Our target was a bacterial HicB family protein, with this sequence: MSFTAVYEPAAEGGFTCWVEEIPAAISEGDTIEEAESNLMNALKLVLECQRELSDQTRSPASLKRSLELAAA

We started from this antibody Fv: VH: EVQLVESGGGVVQPGRSLRLSCAASGFTFSGYFMHWVRQAPGKGLEWVAVIYPDGSTKYYADSVKGRFTISRDNSKSTLYLQMNNLRAEDTAVYYCARLSQRGGKSPSGILITLDYWGQGTLVTVSS VL: QSVLTQPPSVSAAPGQKVTISCSGSSSNIGYVGVSWYQQLPGTAPKLLIYDNKPGSSGIPDRFSGSKSGTSATLGITGLQTGDEADYYCGTLDLILFGLVFGGGTKLTVL

Co-folded model of the target and the binder:
Amino acid sequence: MSFTAVYEPAAEGGFTCWVEEIPAAISEGDTIEEAESNLMNALKLVLECQRELSDQTRSPASLKRSLELAAA
Amino acid sequence: EVQLVESGGGVVQPGRSLRLSCAASGFTFSGYFMHWVRQAPGKGLEWVAVIYPDGSTKYYADSVKGRFTISRDNSKSTLYLQMNNLRAEDTAVYYCARLSQRGGKSPSGILITLDYWGQGTLVTVSS
Amino acid sequence: QSVLTQPPSVSAAPGQKVTISCSGSSSNIGYVGVSWYQQLPGTAPKLLIYDNKPGSSGIPDRFSGSKSGTSATLGITGLQTGDEADYYCGTLDLILFGLVFGGGTKLTVL
Repeated sequence: MSFTAVYEPAAEGGFTCWVEEIPAAISEGDTIEEAESNLMNALKLVLECQRELSDQTRSPASLKRSLELAAA
Repeated sequence: EVQLVESGGGVVQPGRSLRLSCAASGFTFSGYFMHWVRQAPGKGLEWVAVIYPDGSTKYYADSVKGRFTISRDNSKSTLYLQMNNLRAEDTAVYYCARLSQRGGKSPSGILITLDYWGQGTLVTVSS
Repeated sequence: QSVLTQPPSVSAAPGQKVTISCSGSSSNIGYVGVSWYQQLPGTAPKLLIYDNKPGSSGIPDRFSGSKSGTSATLGITGLQTGDEADYYCGTLDLILFGLVFGGGTKLTVL
């Protein structure tokens, strides 16, 4: 399973970019390579935030187990 | 030189519809995320909606979901807000605003800043 | 109420310093920066500060921003009567999927 990155050329040069599947994962860069690196970091931060919030709000009585999706 | 000019505000009865426009100039409109933000008289700022540069993705505040539609016409450099089933609590000055592209080199990399705002257009919903 | 918490008002004499606080959470200020907007009476909001940097080249150095944990602060030194305005903090909330603002702080210069 993978995410879809979209890159849009910016007027001043470079790119604006976002992950279609994940709200808030929005970034930019001077080249596609830089934009992709920045977007990967933004995506990681969004996912880390979601995990941290889940950890903070989970009921003490809850059980958790890891789920592994097939490698893409 | 960046300019954003809203229009289409007015007085309407509850349950009616209104369409706002925002004419953009001085920048390449199609490259920017665009937002609507509103401000009820004497109140603070409330985010309404965002549309992505290519129009592919849109998000709305819970208070307007299902009633408002954000759209854009990149060939005309114009942002729109279609407001249906208007309520008294929708009374506000509506601003269009541009998401800045200056965040990509910081460690966070996430863009958050509205760097240019229009003058606003007033929508009054009264019975 | 508003997702970000600001004091409703602050005041100080001309020439003094004032700070305006903005309290958020780990889903917004904790992970991303914050922006500050100035709204002079009868006008649209204007970008003042992006994180700890001026939003444009015309912003005087006496405006500054800082962030610690899940809170942010706007600092204004050398207060002038022309600084009387409403000040809003704003950022992106990574869980709510949208921009969020503080309730605004009215600055009065006495």

The site ran from a target sheet carrying Trp18 and Ile26 to Glu28, past Pro23 and Ala24 in a loop, to a helix spanning Asn38 to Leu53. The heavy chain (HC) covered the sheet and the start of the helix, and the light chain (LC) mostly took the rest. Numbering is sequential along each chain, and residues without HC or LC are the target's. Every structure and binding effect here came from computation, with nothing measured. Each mutant was compared with the parent, the best design up to then.

We began with HC p.Thr28Ser and LC p.Tyr31Ala. The threonine had rested on Ala11, while the tyrosine lay across Leu45, Glu48 and Cys49 and hydrogen-bonded to Glu52. Introduced into the binder, these edits left predicted affinity about the same, and the parent stayed. The serine only grazed Ala11 and the alanine kept just Leu45, which suggested that the ring was dispensable.

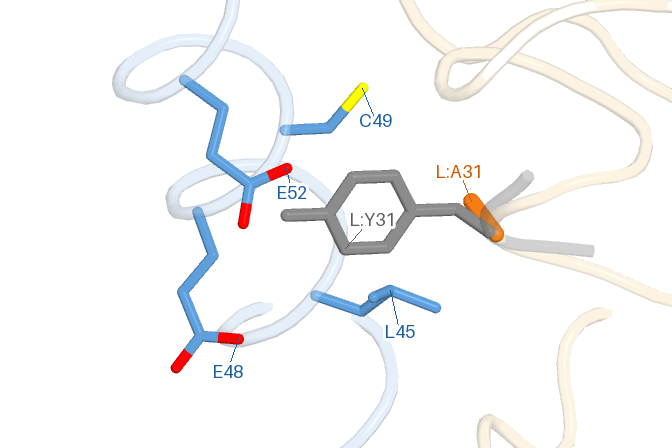
LC p.Tyr31Ala is shown with the old side chain in gray, the new one in orange, and target Leu45, Glu48, Cys49 and Glu52 in blue. Dashes in these pictures mark polar contacts in a single prediction; a bond that most other predictions lack is treated as absent in the text.

Next came HC p.Asp54Leu and HC p.Leu111Tyr. The aspartate had touched Trp18. The leucine, in CDR-H3, had packed along Ile26, Ser27 and Glu28, bonding backbone to backbone with Ile26. Bearing these substitutions, the binder was predicted to bind less strongly, and we dropped them. No reliable pose emerged, so contacts could not tell us why.

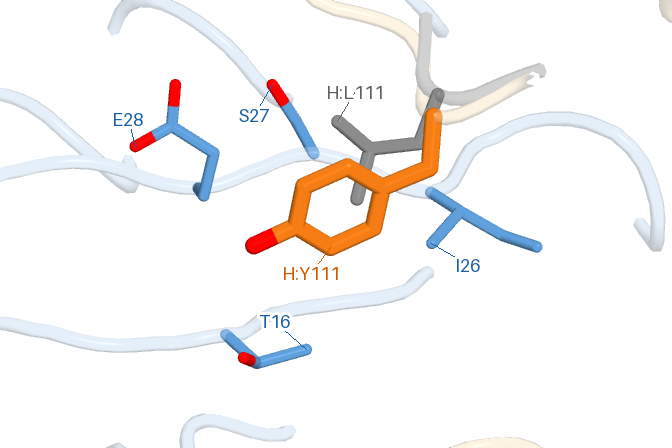
HC p.Leu111Tyr is shown with target Thr16, Ile26, Ser27 and Glu28.

We then paired HC p.Gly104Pro with LC p.Ser27Arg. The glycine backbone had hydrogen-bonded to Glu28 and Asn38, and the serine had brushed Cys49. The prediction was near parity, so the parent stood. Proline, which has no backbone NH, made no lasting contact, and the arginine only skimmed Cys49 and Leu53. A new salt bridge from HC Lys105 to Glu28 may have compensated.

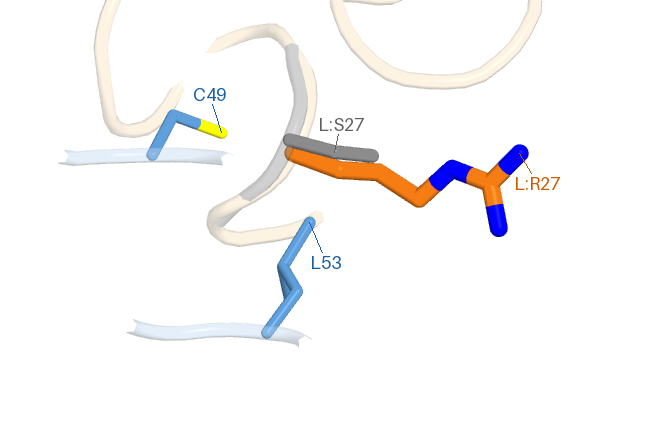
LC p.Ser27Arg is shown with target Cys49 and Leu53.

Another mutant combined HC p.Tyr52Val, where the ring met Trp18, with LC p.Ile95Leu, against Cys49, Gln50 and Leu53. On this prediction, the edits would make binding little different, and neither was kept. Both new residues held the same partners, so aliphatic side chains apparently sufficed for these contacts.

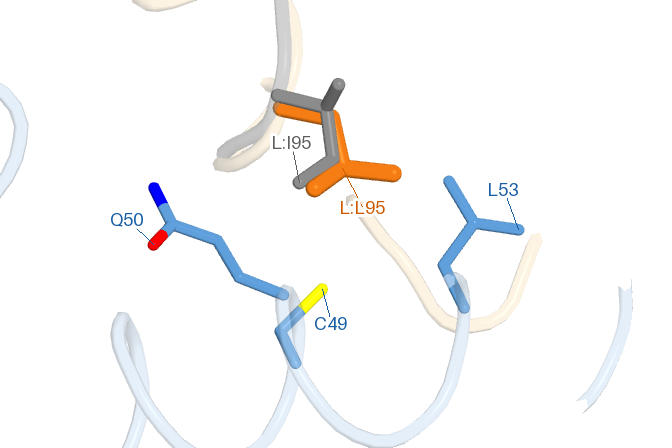
LC p.Ile95Leu is shown with target Cys49, Gln50 and Leu53.

HC p.Asp54Leu, beside Trp18, returned with HC p.Ile110Asp, whose isoleucine had sat on Ala42 and Leu45. In the model, the pair appeared to impair binding and was discarded. Again there was no trustworthy pose. Burying a carboxylate on that nonpolar patch would plausibly be costly, but both mutants that had lost their pose shared the HC Asp54 edit.

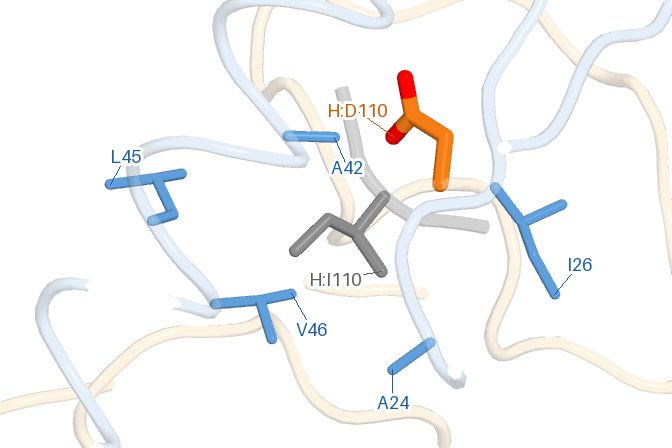
HC p.Ile110Asp is laid onto the parent's pose, with target Ala24, Ile26, Ala42, Leu45 and Val46.

Then we tried HC p.Leu111Arg, on the Ile26 strand, with LC p.Ile95Glu, on the helix by Leu53. Together they gave a computed affinity that was roughly conserved, and the parent remained. Arginine kept both the backbone bond and the packing, perhaps because its flexible stem could stand in for leucine. Glutamate retained only Leu53, while neighbouring LC Leu94 gained a backbone bond to Gln50.

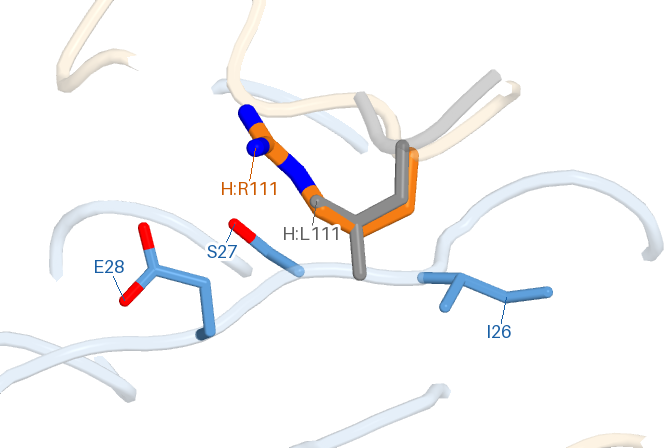
HC p.Leu111Arg is shown with target Ile26, Ser27 and Glu28.

HC p.Gln101Met replaced a hydrogen-bonding partner of Thr16, and LC p.Leu92Phe enlarged a residue touching Ala24. This mutant was expected to bind with much the same strength and was not adopted. Methionine settled on Ala10 and Phe15, and phenylalanine stayed on Ala24. Nonpolar packing may have offset the lost bond.

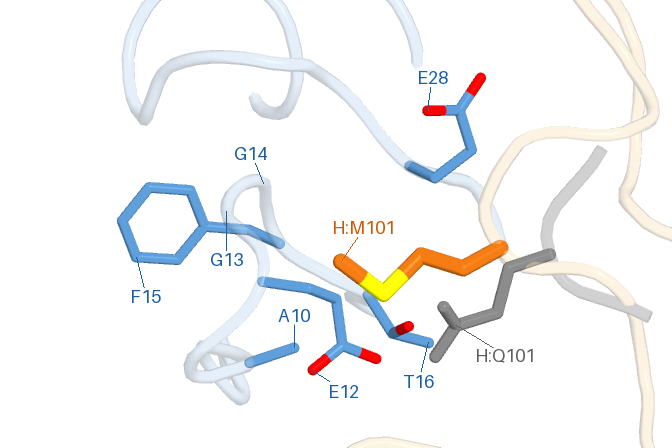
HC p.Gln101Met is shown with target residues including Ala10, Phe15 and Thr16.

We turned to HC p.Gly31Ser and HC p.Gly109Val. The first glycine had hardly reached Thr16, and the second had bonded through its backbone to Ser27. The result was a predicted affinity gain, making this the parent. The serine hydrogen-bonded to the Pro9 backbone, while the valine kept Ser27 and added packing on Asn41 and Ala42. Each seemed to fill space that glycine had left empty, though their shares could not be separated.

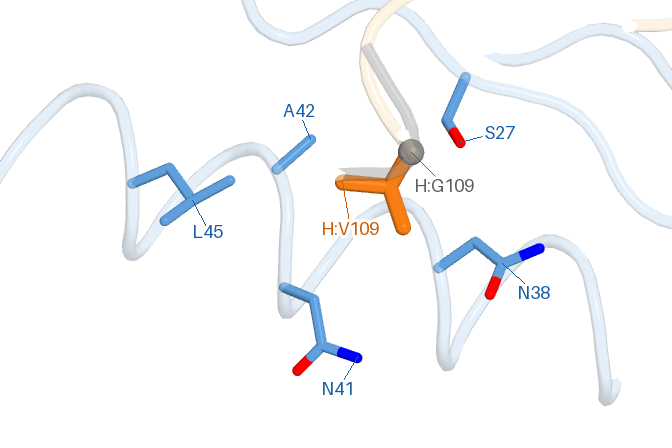
HC p.Gly109Val is shown with target Ser27, Asn38, Asn41, Ala42 and Leu45.

HC p.Ser31Gly reverted the residue bonded to Pro9, alongside LC p.Ile95Phe at the Cys49, Gln50 and Leu53 patch. By the calculation, these edits would make binding weaker, so we kept the parent. The Pro9 bond vanished, and phenylalanine touched only Leu53. Glutamate had shown the same narrowed contact without evident cost, which pointed toward the missing serine or the ring's bulk.

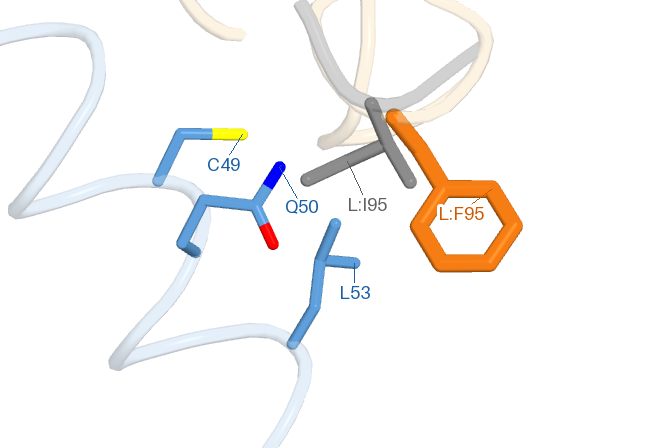
LC p.Ile95Phe is shown with target Cys49, Gln50 and Leu53.

HC p.Ser31Val changed that Pro9 partner again, now with LC p.Leu94Arg, whose leucine had lain on Val46 and Cys49. These appeared to impair modelled binding severely and were rejected. No dependable pose was found. Valine lacks the serine's hydroxyl, and arginine would bring charge to a hydrophobic face, so either might have been responsible.

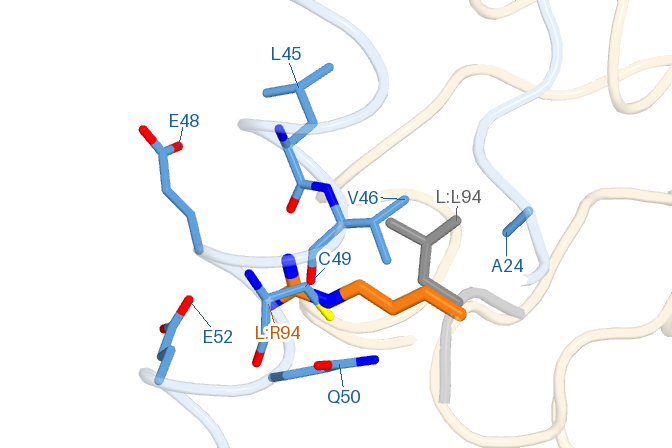
LC p.Leu94Arg is laid onto the parent's pose, with target residues including Leu45, Val46, Cys49 and Gln50.

Next were HC p.Val109Met, at Ser27, Asn41 and Ala42, and LC p.Leu92Trp, at Ala24. With these introduced, predicted affinity was compromised, and the parent held. Methionine kept the backbone bond but moved its packing to Asn38, tryptophan scarcely met Ala24, and HC Ile110 lost Leu45. The larger side chains probably fitted less snugly.

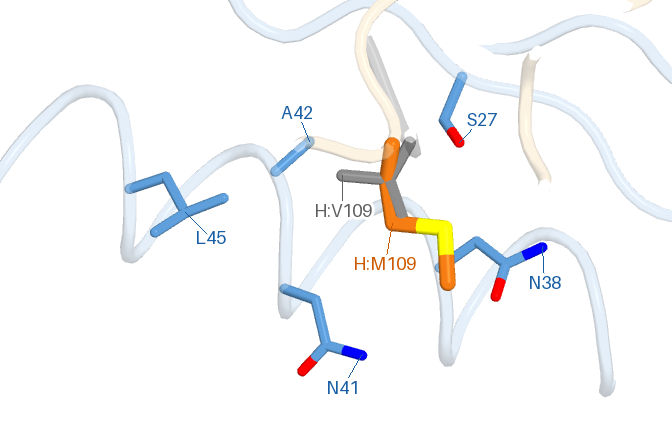
HC p.Val109Met is shown with target Ser27, Asn38, Asn41, Ala42 and Leu45.

LC p.Tyr31Arg revisited the tyrosine spanning Leu45 to Glu52, together with LC p.Phe97Leu, whose ring had covered Pro23 and Ala24. Bearing both, the binder was predicted to bind more strongly and became the parent. Arginine packed on Cys49 and formed a salt bridge with Glu52, while leucine kept Pro23. Since alanine at LC 31 had seemed neutral, charge pairing was an attractive explanation, although the leucine may have contributed.

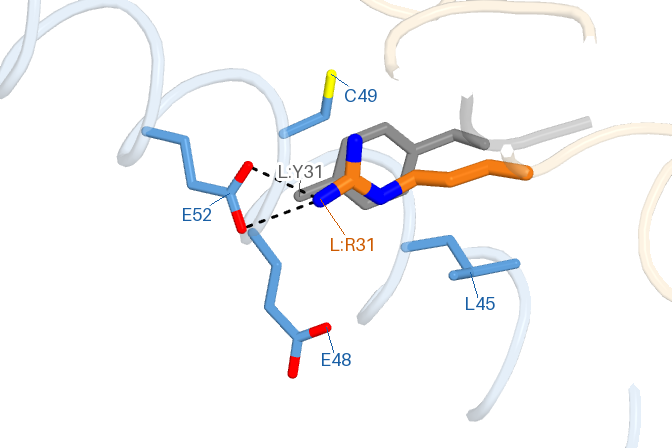
LC p.Tyr31Arg is shown with target Leu45, Glu48, Cys49 and Glu52.

HC p.Tyr59Thr removed a ring that packed on Pro23 and bonded to the Glu20 backbone, while HC p.Leu111Tyr again altered the partner of the Ile26 strand. We saw a predicted affinity loss and kept neither. Threonine barely reached Pro23. The new tyrosine packed on and hydrogen-bonded to Glu28 but lost the backbone pairing with Ile26. A rigid ring might have disrupted what leucine and arginine both allowed.

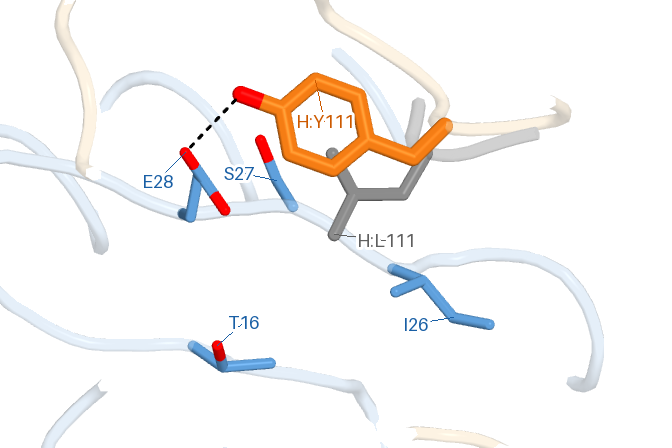
HC p.Leu111Tyr is shown with target Thr16, Ile26, Ser27 and Glu28.

Then came HC p.Phe33Val and HC p.Ser56Gly. The phenylalanine had packed on Thr16, Trp18 and Ile26, and the serine had no stable contact. On this prediction, the edits would make binding much stronger, and the mutant became the parent. Yet valine only grazed Ile26, and glycine made no steady contact. Nearby, HC Tyr52 gained packing and a hydrogen bond to the backbone at Pro23, and HC Pro53 reached Glu8. Less bulk, more flexibility or both may have let CDR-H2 settle closer.

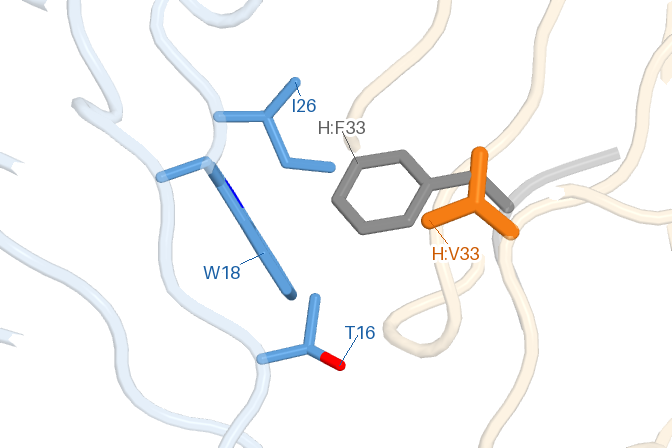
HC p.Phe33Val is shown with target Thr16, Trp18 and Ile26.

We also tried HC p.Tyr52Gly and HC p.Tyr59Glu. The first ring now touched Trp18, Pro23 and Ile26, and the second Pro23 and Ala24. In the model, the pair appeared to impair binding greatly, and the parent stayed. Glycine barely met Trp18, glutamate kept only Pro23, and HC Thr57 picked up Trp18. Valine at HC 52 had been tolerated in an earlier parent, so the likely cost was losing nonpolar cover at one or both positions.

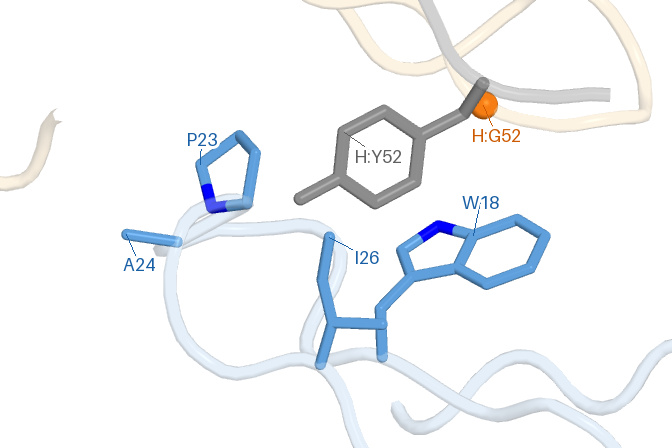
HC p.Tyr52Gly is shown with target Trp18, Pro23, Ala24 and Ile26.

The best design therefore carried HC p.Gly31Ser, p.Phe33Val, p.Ser56Gly and p.Gly109Val, plus LC p.Tyr31Arg and p.Phe97Leu. It had a confidently modelled interface and was predicted to bind far better than the start.

Here is its sequence: VH: EVQLVESGGGVVQPGRSLRLSCAASGFTFSSYVMHWVRQAPGKGLEWVAVIYPDGGTKYYADSVKGRFTISRDNSKSTLYLQMNNLRAEDTAVYYCARLSQRGGKSPSVILITLDYWGQGTLVTVSS VL: QSVLTQPPSVSAAPGQKVTISCSGSSSNIGRVGVSWYQQLPGTAPKLLIYDNKPGSSGIPDRFSGSKSGTSATLGITGLQTGDEADYYCGTLDLILLGLVFGGGTKLTVL

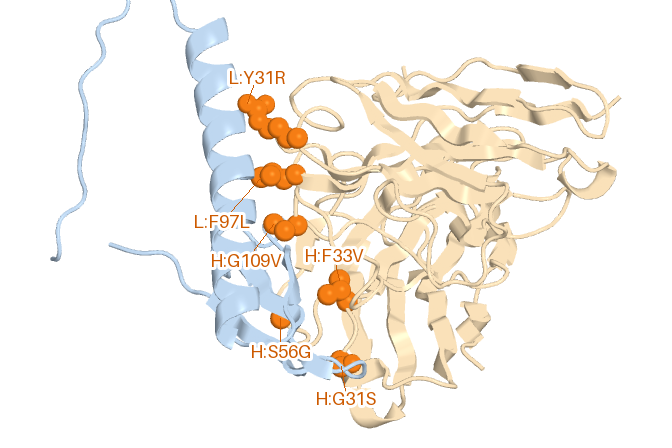
The final complex is shown with the target in pale blue, the binder in pale orange and the side chains that differ from the start as orange spheres.

So what did this target want? The predictions favored CDR-H3 bonding through its backbone to Ile26, Ser27 and Glu28, with compact valine at HC 109 and leucine or flexible arginine at HC 111. On the helix, they favored aliphatic residues at HC 110, LC 94 and LC 95, though the last was more forgiving, and arginine at LC 31 facing Glu52. Around Trp18, Pro23 and Ala24, they favored tyrosines at HC 52 and 59, small residues at HC 33 and 56, and leucines at LC 92 and 97. Serine at HC 31 also looked worth keeping, although its Pro9 bond was not among the final contacts.

They argued against charge at HC 110 or LC 94, leucine at HC 54, stripping the CDR-H2 rings, and oversized residues at HC 109, HC 111, LC 92 or LC 95. Because all edits came in pairs, each of these preferences remained an inference.